User: What is the target, and where does the antibody sit on it?

Reply: It is NrdH-redoxin from Planctomycetota, possibly just one domain of it. The site consists mainly of two helical stretches, with a neighbouring strand and loops.

User: Here are the sequences, numbered sequentially along each chain rather than by an antibody scheme.

Target: MKVVLYSRKGCHLCENAEEMLLFHHPAAVTVDIDTAIELKQLYSLRVPVLVIDEQVALEGNFQEHEIVRCLKTLAK

Starting antibody Fv: VH: EVKLVESGGGLVAPGGSLKLSCAASGFVGKRYAMSWVRQTPEKRLEWVAYIRSTNNKKYYPDTVKGRFTISRDNAKNTLYLQMSSLKSEDTAIYYCIREEELDDYWGQGTTLTVSS VL: DVLMTQTPLSLPVSLGDQASISCRSSQTTLNNNGPSSPEWYLQKPGQSPKLLIYRLPNRLSGVPDRFSGSGSGTDFTLKISRVEAEDLGVYYCFQAVKNRMTFGGGTKLEIK

Structure prediction before any mutation:
Amino acid sequence: MKVVLYSRKGCHLCENAEEMLLFHHPAAVTVDIDTAIELKQLYSLRVPVLVIDEQVALEGNFQEHEIVRCLKTLAK
Amino acid sequence: EVKLVESGGGLVAPGGSLKLSCAASGFVGKRYAMSWVRQTPEKRLEWVAYIRSTNNKKYYPDTVKGRFTISRDNAKNTLYLQMSSLKSEDTAIYYCIREEELDDYWGQGTTLTVSS
Amino acid sequence: DVLMTQTPLSLPVSLGDQASISCRSSQTTLNNNGPSSPEWYLQKPGQSPKLLIYRLPNRLSGVPDRFSGSGSGTDFTLKISRVEAEDLGVYYCFQAVKNRMTFGGGTKLEIK
Repeated sequence: MKVVLYSRKGCHLCENAEEMLLFHHPAAVTVDIDTAIELKQLYSLRVPVLVIDEQVALEGNFQEHEIVRCLKTLAK
Repeated sequence: EVKLVESGGGLVAPGGSLKLSCAASGFVGKRYAMSWVRQTPEKRLEWVAYIRSTNNKKYYPDTVKGRFTISRDNAKNTLYLQMSSLKSEDTAIYYCIREEELDDYWGQGTTLTVSS
Repeated sequence: DVLMTQTPLSLPVSLGDQASISCRSSQTTLNNNGPSSPEWYLQKPGQSPKLLIYRLPNRLSGVPDRFSGSGSGTDFTLKISRVEAEDLGVYYCFQAVKNRMTFGGGTKLEIK
């Protein structure tokens, strides 16, 4: 099970999303979209983008409540 | 097991102030997000305050912004709602809520009555 | 603000009936083309509200499969395939997009 946050340096929404996500799911991986042209093309206007098991779960301006709800499906 | 118990409700005149408390037990050391939701006599549910798990950032709806302040004391495991400039429409049962990854916890509620 | 409108306000049923409760939002509840769905809560008499459905179609653990949520855009539905006495109470829809948390007005499920 794979939790990925696509983000960008200097993105205020991305910084908030990363902080909230890592609090609830420390194993999450953050990816800087500026490291690859294909990621920039795909995500530049959408960041932050939360991807769980290769499916987009949340994007743009999402908050802690929404993150916690996404993680309930991962709960054991 | 997390358990939430609200207290501090009562009868207050319009324009008055009151501070609600919510004592949490069974806390495992993480500062999960917490909020206050009220239920009016007409049985409508209204969110009135939220405090974020990280950095203690706080959010309020326009109906209470500037009048209500959410805060918490981590040493006492207690959430607070400071209310001022109270109006008759603030009359409600106030619930304290804690959101966790596995479950949500709601208290039993404490009643505020604002009456002239 | 996102207004959540529930219908009906009161839903009298016989035990074993199918029940259907509607919720309409004044704006799309989607988060930038990603899924962000209303939630459904039940408040039984004398109790605080409890979450049933989140991020459609997910049922919270312990919620019977006779409950199902559906819908998209601005129109959402909670269905109960066979109403049992323990299902009685007030149902609320809820949304939490962009720090705007709003509840529907409630639907009372009661016996005829």

Reply: All structures and outcomes here are computed predictions, unverified by measurement. Each mutant is compared with its parent, the best design so far.

User: What is the expected affinity change for heavy-chain Arg52→Asn?

Reply: A large decrease. In the parent, the arginine forms a salt bridge with target Glu19 and lies against Met20. Asparagine is shorter and uncharged, so it probably can do neither, and the mutant has no reliable pose.

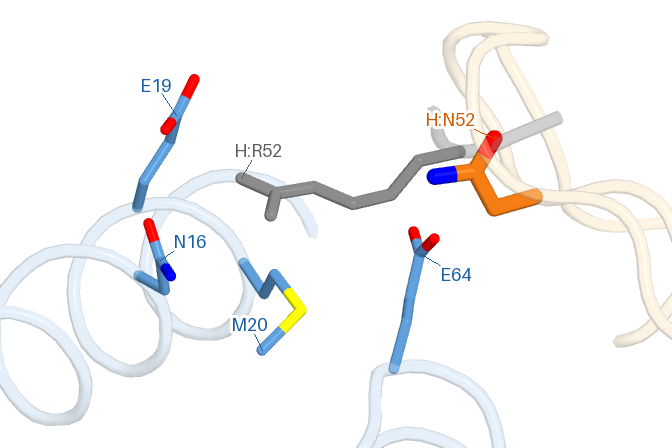
Heavy-chain Arg52→Asn near target Glu19 and Met20, with the old side chain gray, the new one orange and target residues blue. Only one of the repeated predictions is pictured each time, with dashes for its possible hydrogen bonds; some don't hold up in repeat predictions, and the text doesn't count them.

User: Does light-chain Tyr54→Arg + Asn58→Ile + Val97→Ala leave binding intact?

Reply: No, predicted binding is badly impaired, with no dependable pose. Framework Tyr54 rests on target Arg69, Lys72 and Thr73, while the other two residues contribute little contact. Putting arginine beside two positive charges is the likeliest problem, though it is not isolated.

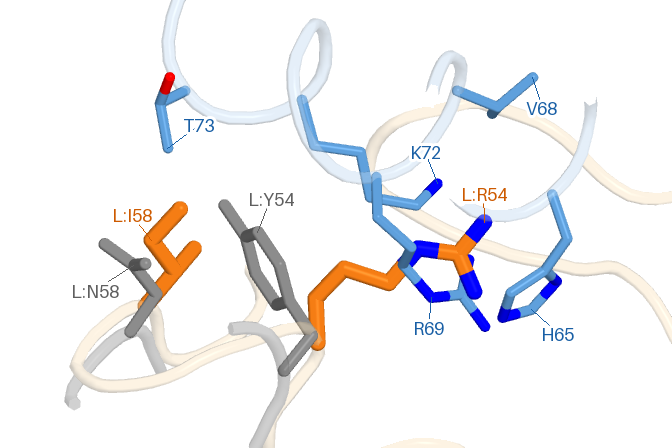
Light-chain Tyr54→Arg + Asn58→Ile near target Arg69, Lys72 and Thr73.

User: Would heavy-chain Glu100→Trp + Asp103→Gly + light-chain Met101→Thr hurt how the antibody sticks?

Reply: Yes, it is predicted to hurt greatly. Glu100 hydrogen-bonds through its backbone to target Lys72, which Asp103 grazes, and Met101 brushes target His65. Removing two acids near a lysine, or reshaping CDR-H3, might be responsible, but the model cannot place this mutant with confidence.

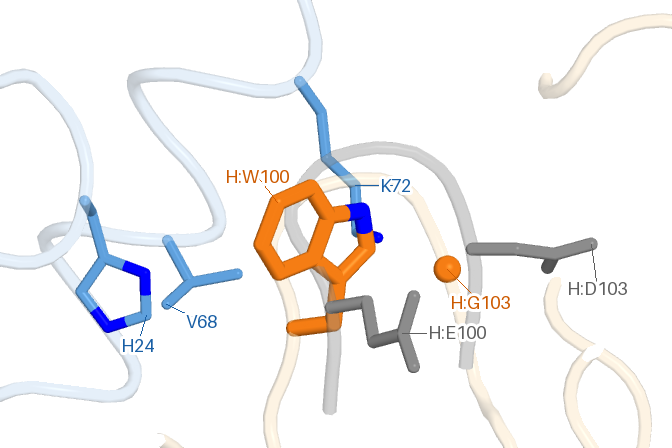
Heavy-chain Glu100→Trp + Asp103→Gly near target His24, Val68 and Lys72.

User: Does light-chain Tyr54→Asp alone cost us anything?

Reply: Yes, much of the predicted binding is lost, along with any clear pose. Aspartate might seem a natural partner for target Arg69 and Lys72. Since both charges fare poorly here, the position probably needs tyrosine's broad ring against those long side chains.

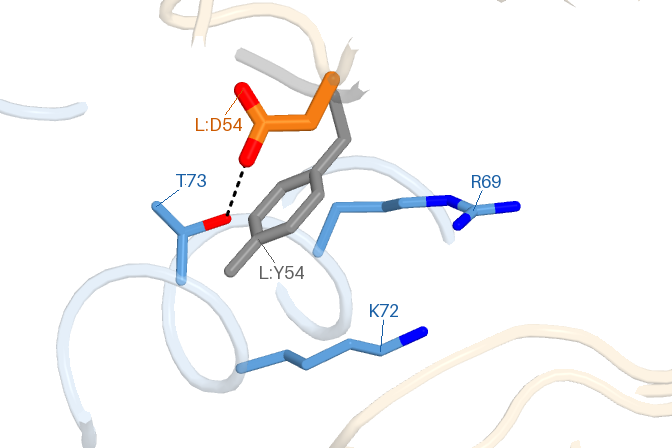
Light-chain Tyr54→Asp beside target Arg69, Lys72 and Thr73.

User: Should heavy-chain Glu99→Lys bind worse than the parent?

Reply: Yes, it should bind far worse. This CDR-H3 glutamate touches and hydrogen-bonds to target His65, with Arg69 nearby. Lysine yields no settled pose, plausibly because this spot needs an acidic hydrogen-bond acceptor.

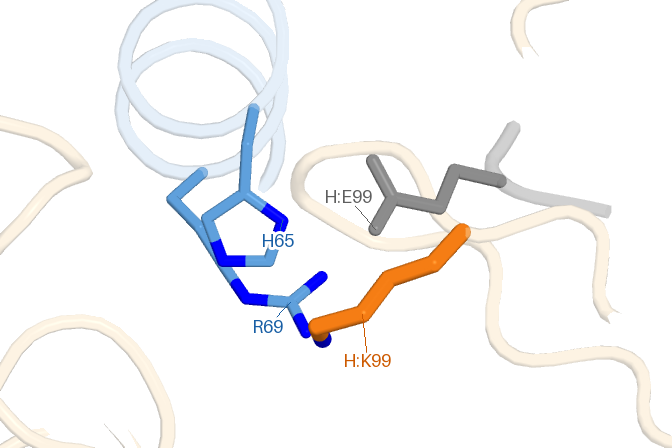
Heavy-chain Glu99→Lys near target His65 and Arg69.

User: How is affinity expected to change with heavy-chain Lys30→Ser + light-chain Asn32→Ser + Pro35→Val?

Reply: It is expected to fall sharply. Lys30 leans on target Phe23 and hydrogen-bonds to its backbone. In CDR-L1, Asn32 only skims target Glu59, and Pro35 skims Ala57 and Leu58. Serine may be too short to replace the lysine, but without a trustworthy pose the cause stays open.

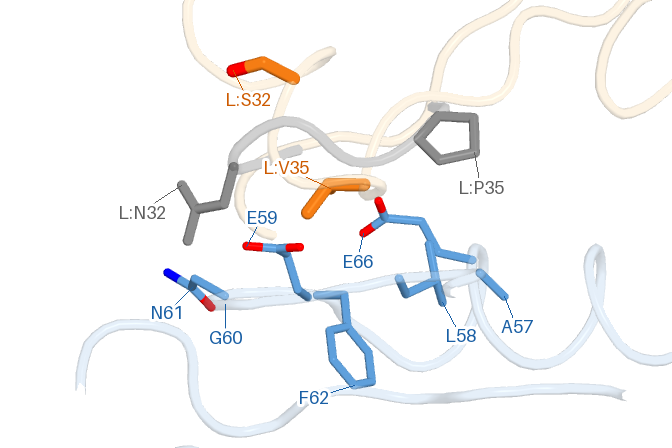
Light-chain Asn32→Ser + Pro35→Val near target Ala57, Leu58 and Glu59.

User: Does binding survive heavy-chain Arg52→Trp + Glu99→Ala + light-chain Gly34→Tyr?

Reply: No, the prediction is far worse, and no convincing pose emerges. Gly34 has no steady contact, but the other substitutions remove the charged partners of target Glu19 and His65. Either loss could suffice, judging by the earlier single substitutions.

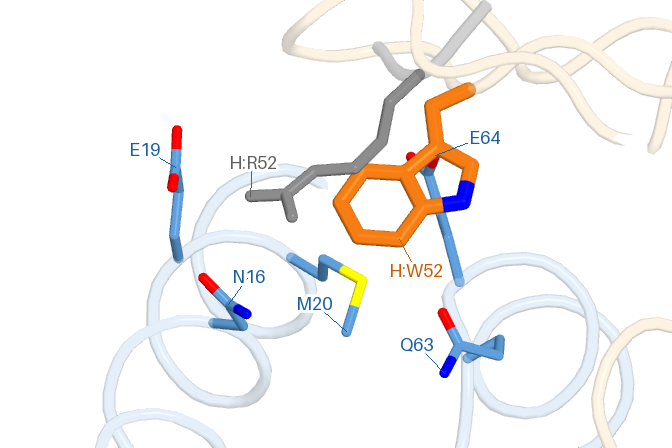
Heavy-chain Arg52→Trp near target Asn16, Glu19 and Met20.

User: Would heavy-chain Ala33→Leu hurt binding?

Reply: No, it should help, actually. This CDR-H1 alanine hardly reaches target Glu64, whereas leucine packs against both Glu64 and His65, apparently filling spare room. Heavy-chain Glu99 also gains a salt bridge to target Arg69, and heavy-chain Arg31 meets target His24. Although heavy-chain Lys30 and Tyr32 loosen their hold on target Phe23, this mutant becomes the parent.

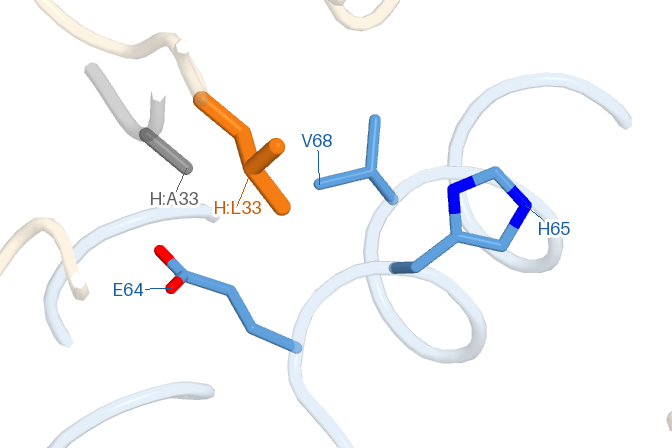
Heavy-chain Ala33→Leu beside target Glu64, His65 and Val68.

User: Is there a cost to heavy-chain Glu99→Leu + Glu101→Ile + light-chain Pro35→Ile?

Reply: Yes, a large predicted loss, leaving the pose uncertain. In this parent, Glu101 touches target Leu71 and Pro35 touches target Leu58, so isoleucines look reasonable. But leucine cannot reproduce Glu99's bonds to target His65 and Arg69, which may be decisive.

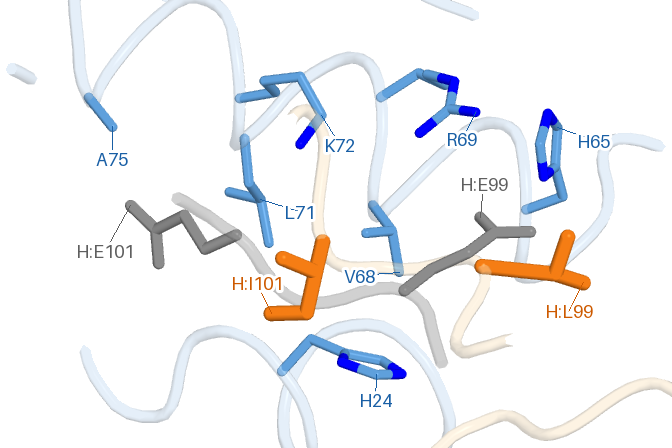
Heavy-chain Glu99→Leu + Glu101→Ile near target His65, Arg69 and Leu71.

User: Should heavy-chain Arg31→Asp + Ser53→Ala + Glu100→Asp bind worse than the parent?

Reply: Yes, worse in the model. Arg31 spans target Phe23, His24 and Pro26, while aspartate just grazes Phe23. Ala53 keeps its backbone bond to target Glu64 but lacks serine's hydroxyl bond, and Asp100 retains the bond to target Lys72. The pose shifts, and heavy-chain Tyr50 also loses its bond to Glu64. Which substitution matters most is unresolved.

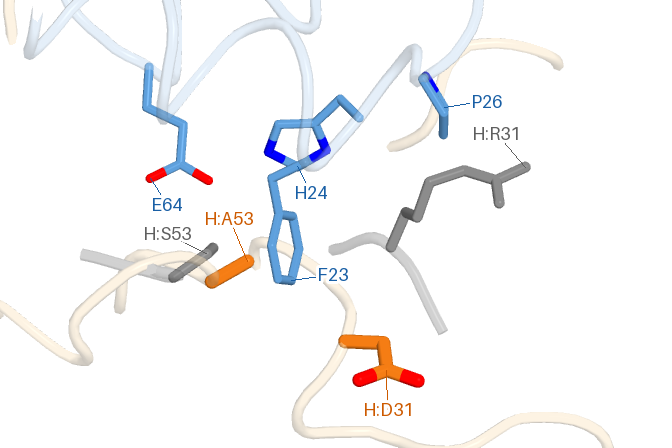
Heavy-chain Ser53→Ala + Arg31→Asp near target Phe23, His24, Pro26 and Glu64.

User: What affinity change is expected from heavy-chain Thr54→Val?

Reply: None to speak of. Valine has nearly threonine's shape and sits against the same target residues, Glu19 and Phe23. Shape seems to count for more than the hydroxyl here. The parent keeps its threonine.

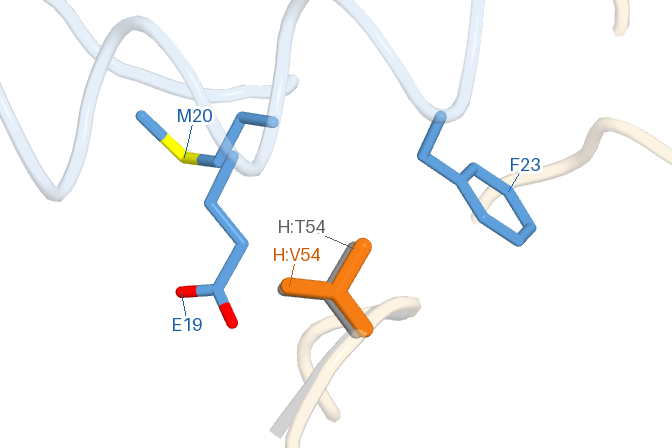
Heavy-chain Thr54→Val beside target Glu19, Met20 and Phe23.

User: Does heavy-chain Arg31→Ser + light-chain Arg55→Leu + Asn99→Ile leave binding intact?

Reply: No, it impairs predicted binding. Leu55 preserves the packing on target Arg69 and Cys70, and Ile99 makes fuller contact with target Gln63. Ser31, however, gives up target His24 and Pro26, again suggesting that length matters there. Elsewhere, heavy-chain Leu33 slips off target His65, and heavy-chain Tyr50 loses its bond to target Glu64.

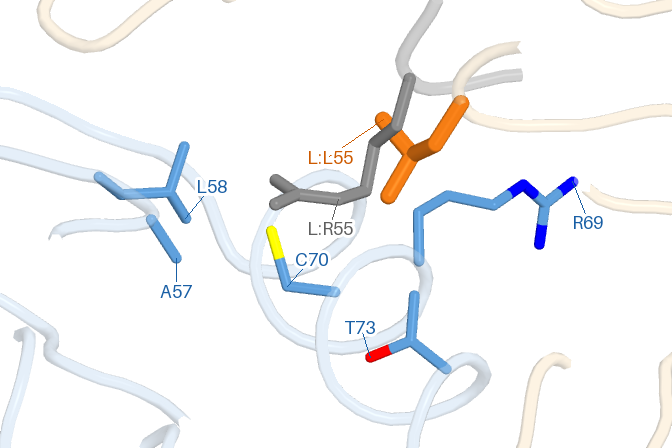
Light-chain Arg55→Leu near target Ala57, Arg69 and Cys70.

User: Would heavy-chain Tyr32→Asn + Leu33→Lys + light-chain Asn33→Ala weaken the hold?

Reply: Yes, severely, according to the prediction, which gives no firm pose. Tyr32 and Asn33 touch the target only lightly, but Leu33 fits against target Glu64 and His65. Lysine may suit that enclosed space poorly, even with a glutamate nearby.

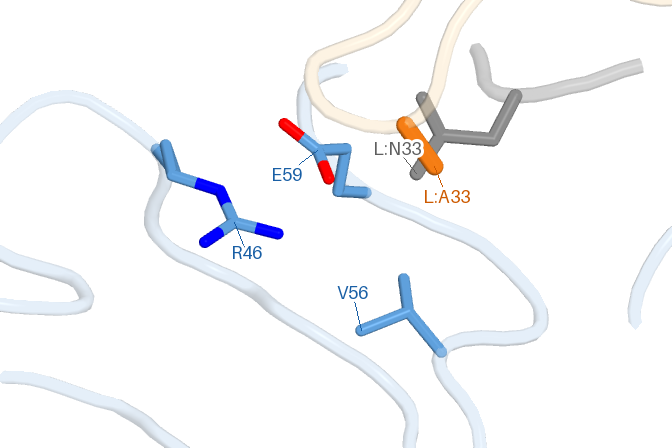
Light-chain Asn33→Ala near target Arg46, Val56 and Glu59.

User: Does heavy-chain Tyr32→Asn cost anything by itself?

Reply: Yes, predicted binding drops, though less than in the triple mutant. Faint contacts with target Phe23 and His24 remain, one with Glu64 disappears, and light-chain Arg55 gains a bond to the backbone of target Ala57. These changes hardly explain the drop, so perhaps tyrosine supports its own loop.

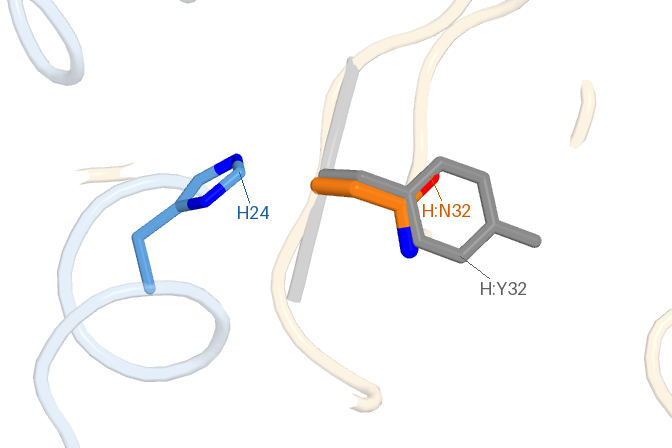
Heavy-chain Tyr32→Asn beside target His24.

User: Should heavy-chain Tyr32→His + Asn55→Ala + light-chain Asn33→Gly bind worse than the parent?

Reply: Yes, far worse in the prediction. His32 only brushes target His24, and both replaced asparagines lose their slight contacts. The antibody shifts, and three heavy-chain residues come away from target partners: Tyr50 from Glu64, Arg52 from Met20 and Ser53 from Phe23. Peripheral residues may help position the central ones.

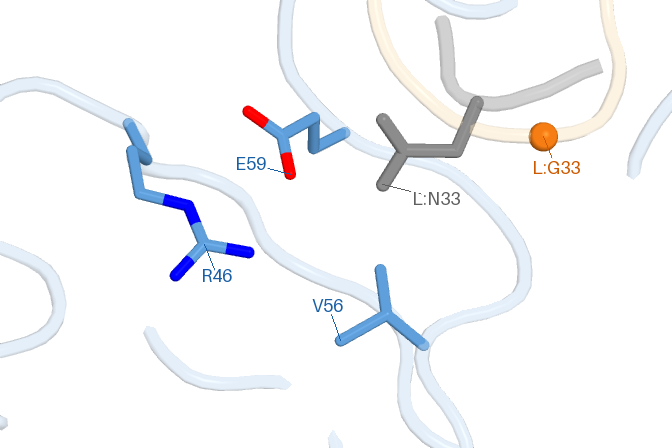
Light-chain Asn33→Gly near target Arg46, Val56 and Glu59.

User: What is the expected affinity change for light-chain Pro35→Val + Asn58→Tyr + Lys98→Gly?

Reply: An increase, so this becomes the parent. Val35 trades proline's contact with target Leu58 for Ala57 and Cys70, both suited to a small hydrophobic group. Where Lys98 grazed target Asn61 and Gln63, Gly98 hydrogen-bonds through its backbone to Glu66, perhaps because glycine lets CDR-L3 approach. Tyr58 makes no steady contact. Nearby, light-chain Phe94 moves from target His65 to Arg69, which light-chain Tyr54 leaves. No substitution can take sole credit, and Pro35→Val also appeared in a much poorer mutant.

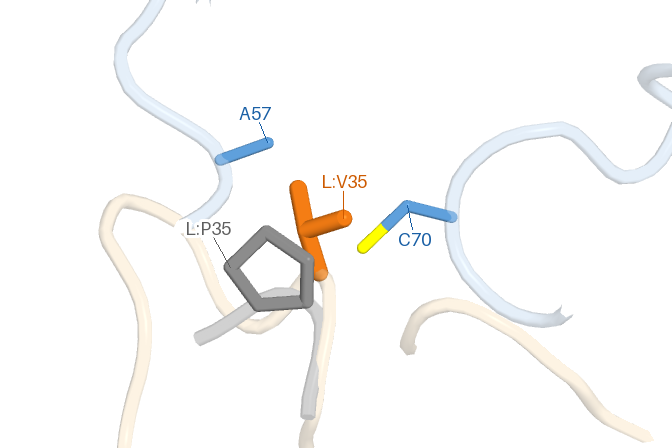
Light-chain Pro35→Val beside target Ala57 and Cys70.

User: Does heavy-chain Lys30→Arg + light-chain Tyr54→His + Val97→Arg preserve binding?

Reply: No, modelled binding is much weaker. Both arginines remain marginal contacts, like the residues they replace. His54 packs against target Lys72 and hydrogen-bonds to its backbone but loses Thr73, consistent with a need for the larger ring. Heavy-chain Tyr50, Thr54 and Glu99 also lose hydrogen bonds to target Glu64, Glu19 and His65, respectively, so the cause may be shared.

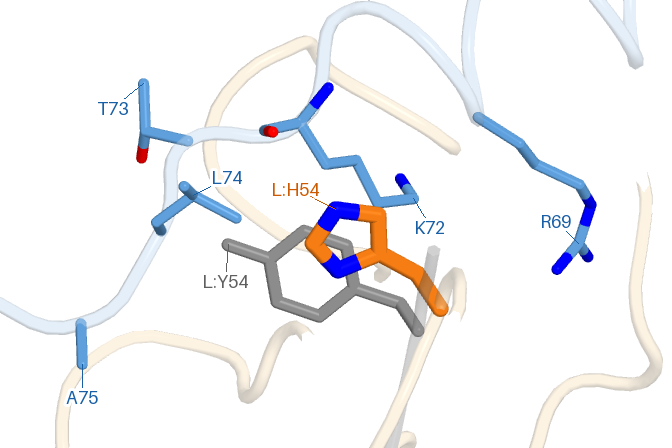
Light-chain Tyr54→His near target Arg69, Lys72 and Thr73.

User: Would heavy-chain Arg31→Ser + Glu99→Tyr + light-chain Ser36→Thr hurt binding?

Reply: Yes, it is predicted to hurt a lot. Tyr99 merely skims target Val68 and Arg69, giving up glutamate's hydrogen bond to His65 and salt bridge to Arg69. Ser31 loses target His24 and Pro26, and light-chain position 36 has no steady contact either way. Both heavy-chain losses echo earlier mutants and probably contribute.

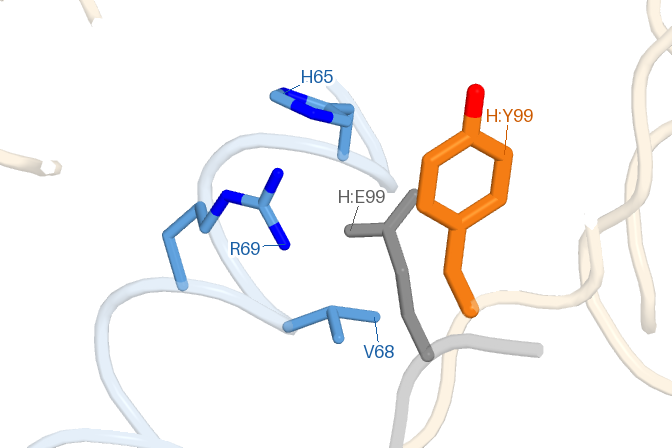
Heavy-chain Glu99→Tyr near target His65, Val68 and Arg69.

User: Which design comes out best overall?

Reply: The one carrying heavy-chain Ala33→Leu + light-chain Pro35→Val + Asn58→Tyr + Lys98→Gly. It is predicted to bind far better than the starting antibody, with a confidently modelled interface.

Its sequence: VH: EVKLVESGGGLVAPGGSLKLSCAASGFVGKRYLMSWVRQTPEKRLEWVAYIRSTNNKKYYPDTVKGRFTISRDNAKNTLYLQMSSLKSEDTAIYYCIREEELDDYWGQGTTLTVSS VL: DVLMTQTPLSLPVSLGDQASISCRSSQTTLNNNGVSSPEWYLQKPGQSPKLLIYRLPYRLSGVPDRFSGSGSGTDFTLKISRVEAEDLGVYYCFQAVGNRMTFGGGTKLEIK

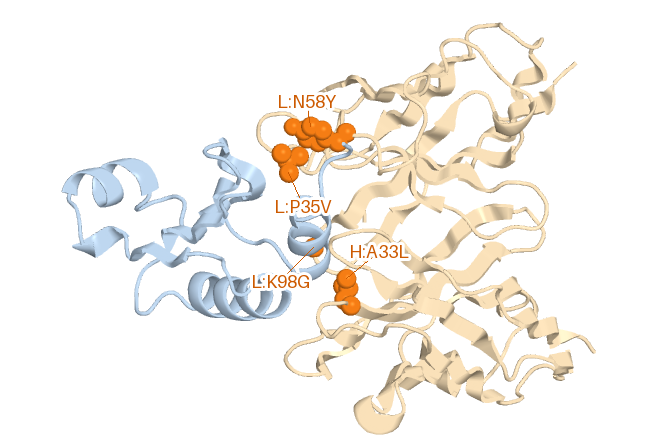
The whole final complex, with the target pale blue, the antibody pale orange and side chains that differ from the start as orange spheres.

User: So what does this target want from a binder?

Reply: The predictions favor matched charges around a snugly packed centre. Heavy-chain Arg52 supplies a long positive side chain for target Glu19, and heavy-chain Glu99 an acid for target His65 and Arg69. Heavy-chain Asp104 and light-chain Glu39 also pair with Arg69, though neither is varied here. Target Glu64 takes hydrogen bonds from heavy-chain Tyr50 and Ser53.

For packing, the predictions favor leucine at heavy-chain 33 against target Glu64, His65 and Val68, and tyrosine at light-chain 54 against target Lys72 and Thr73. With less certainty, they favor a long arginine at heavy-chain 31, valine at light-chain 35 and glycine at light-chain 98. Heavy-chain 54 accepts threonine or valine.

They argue against removing the charges at heavy-chain 52 and 99, putting a charge or smaller ring at light-chain 54, and shrinking heavy-chain Tyr32, which seems to matter despite its faint contacts.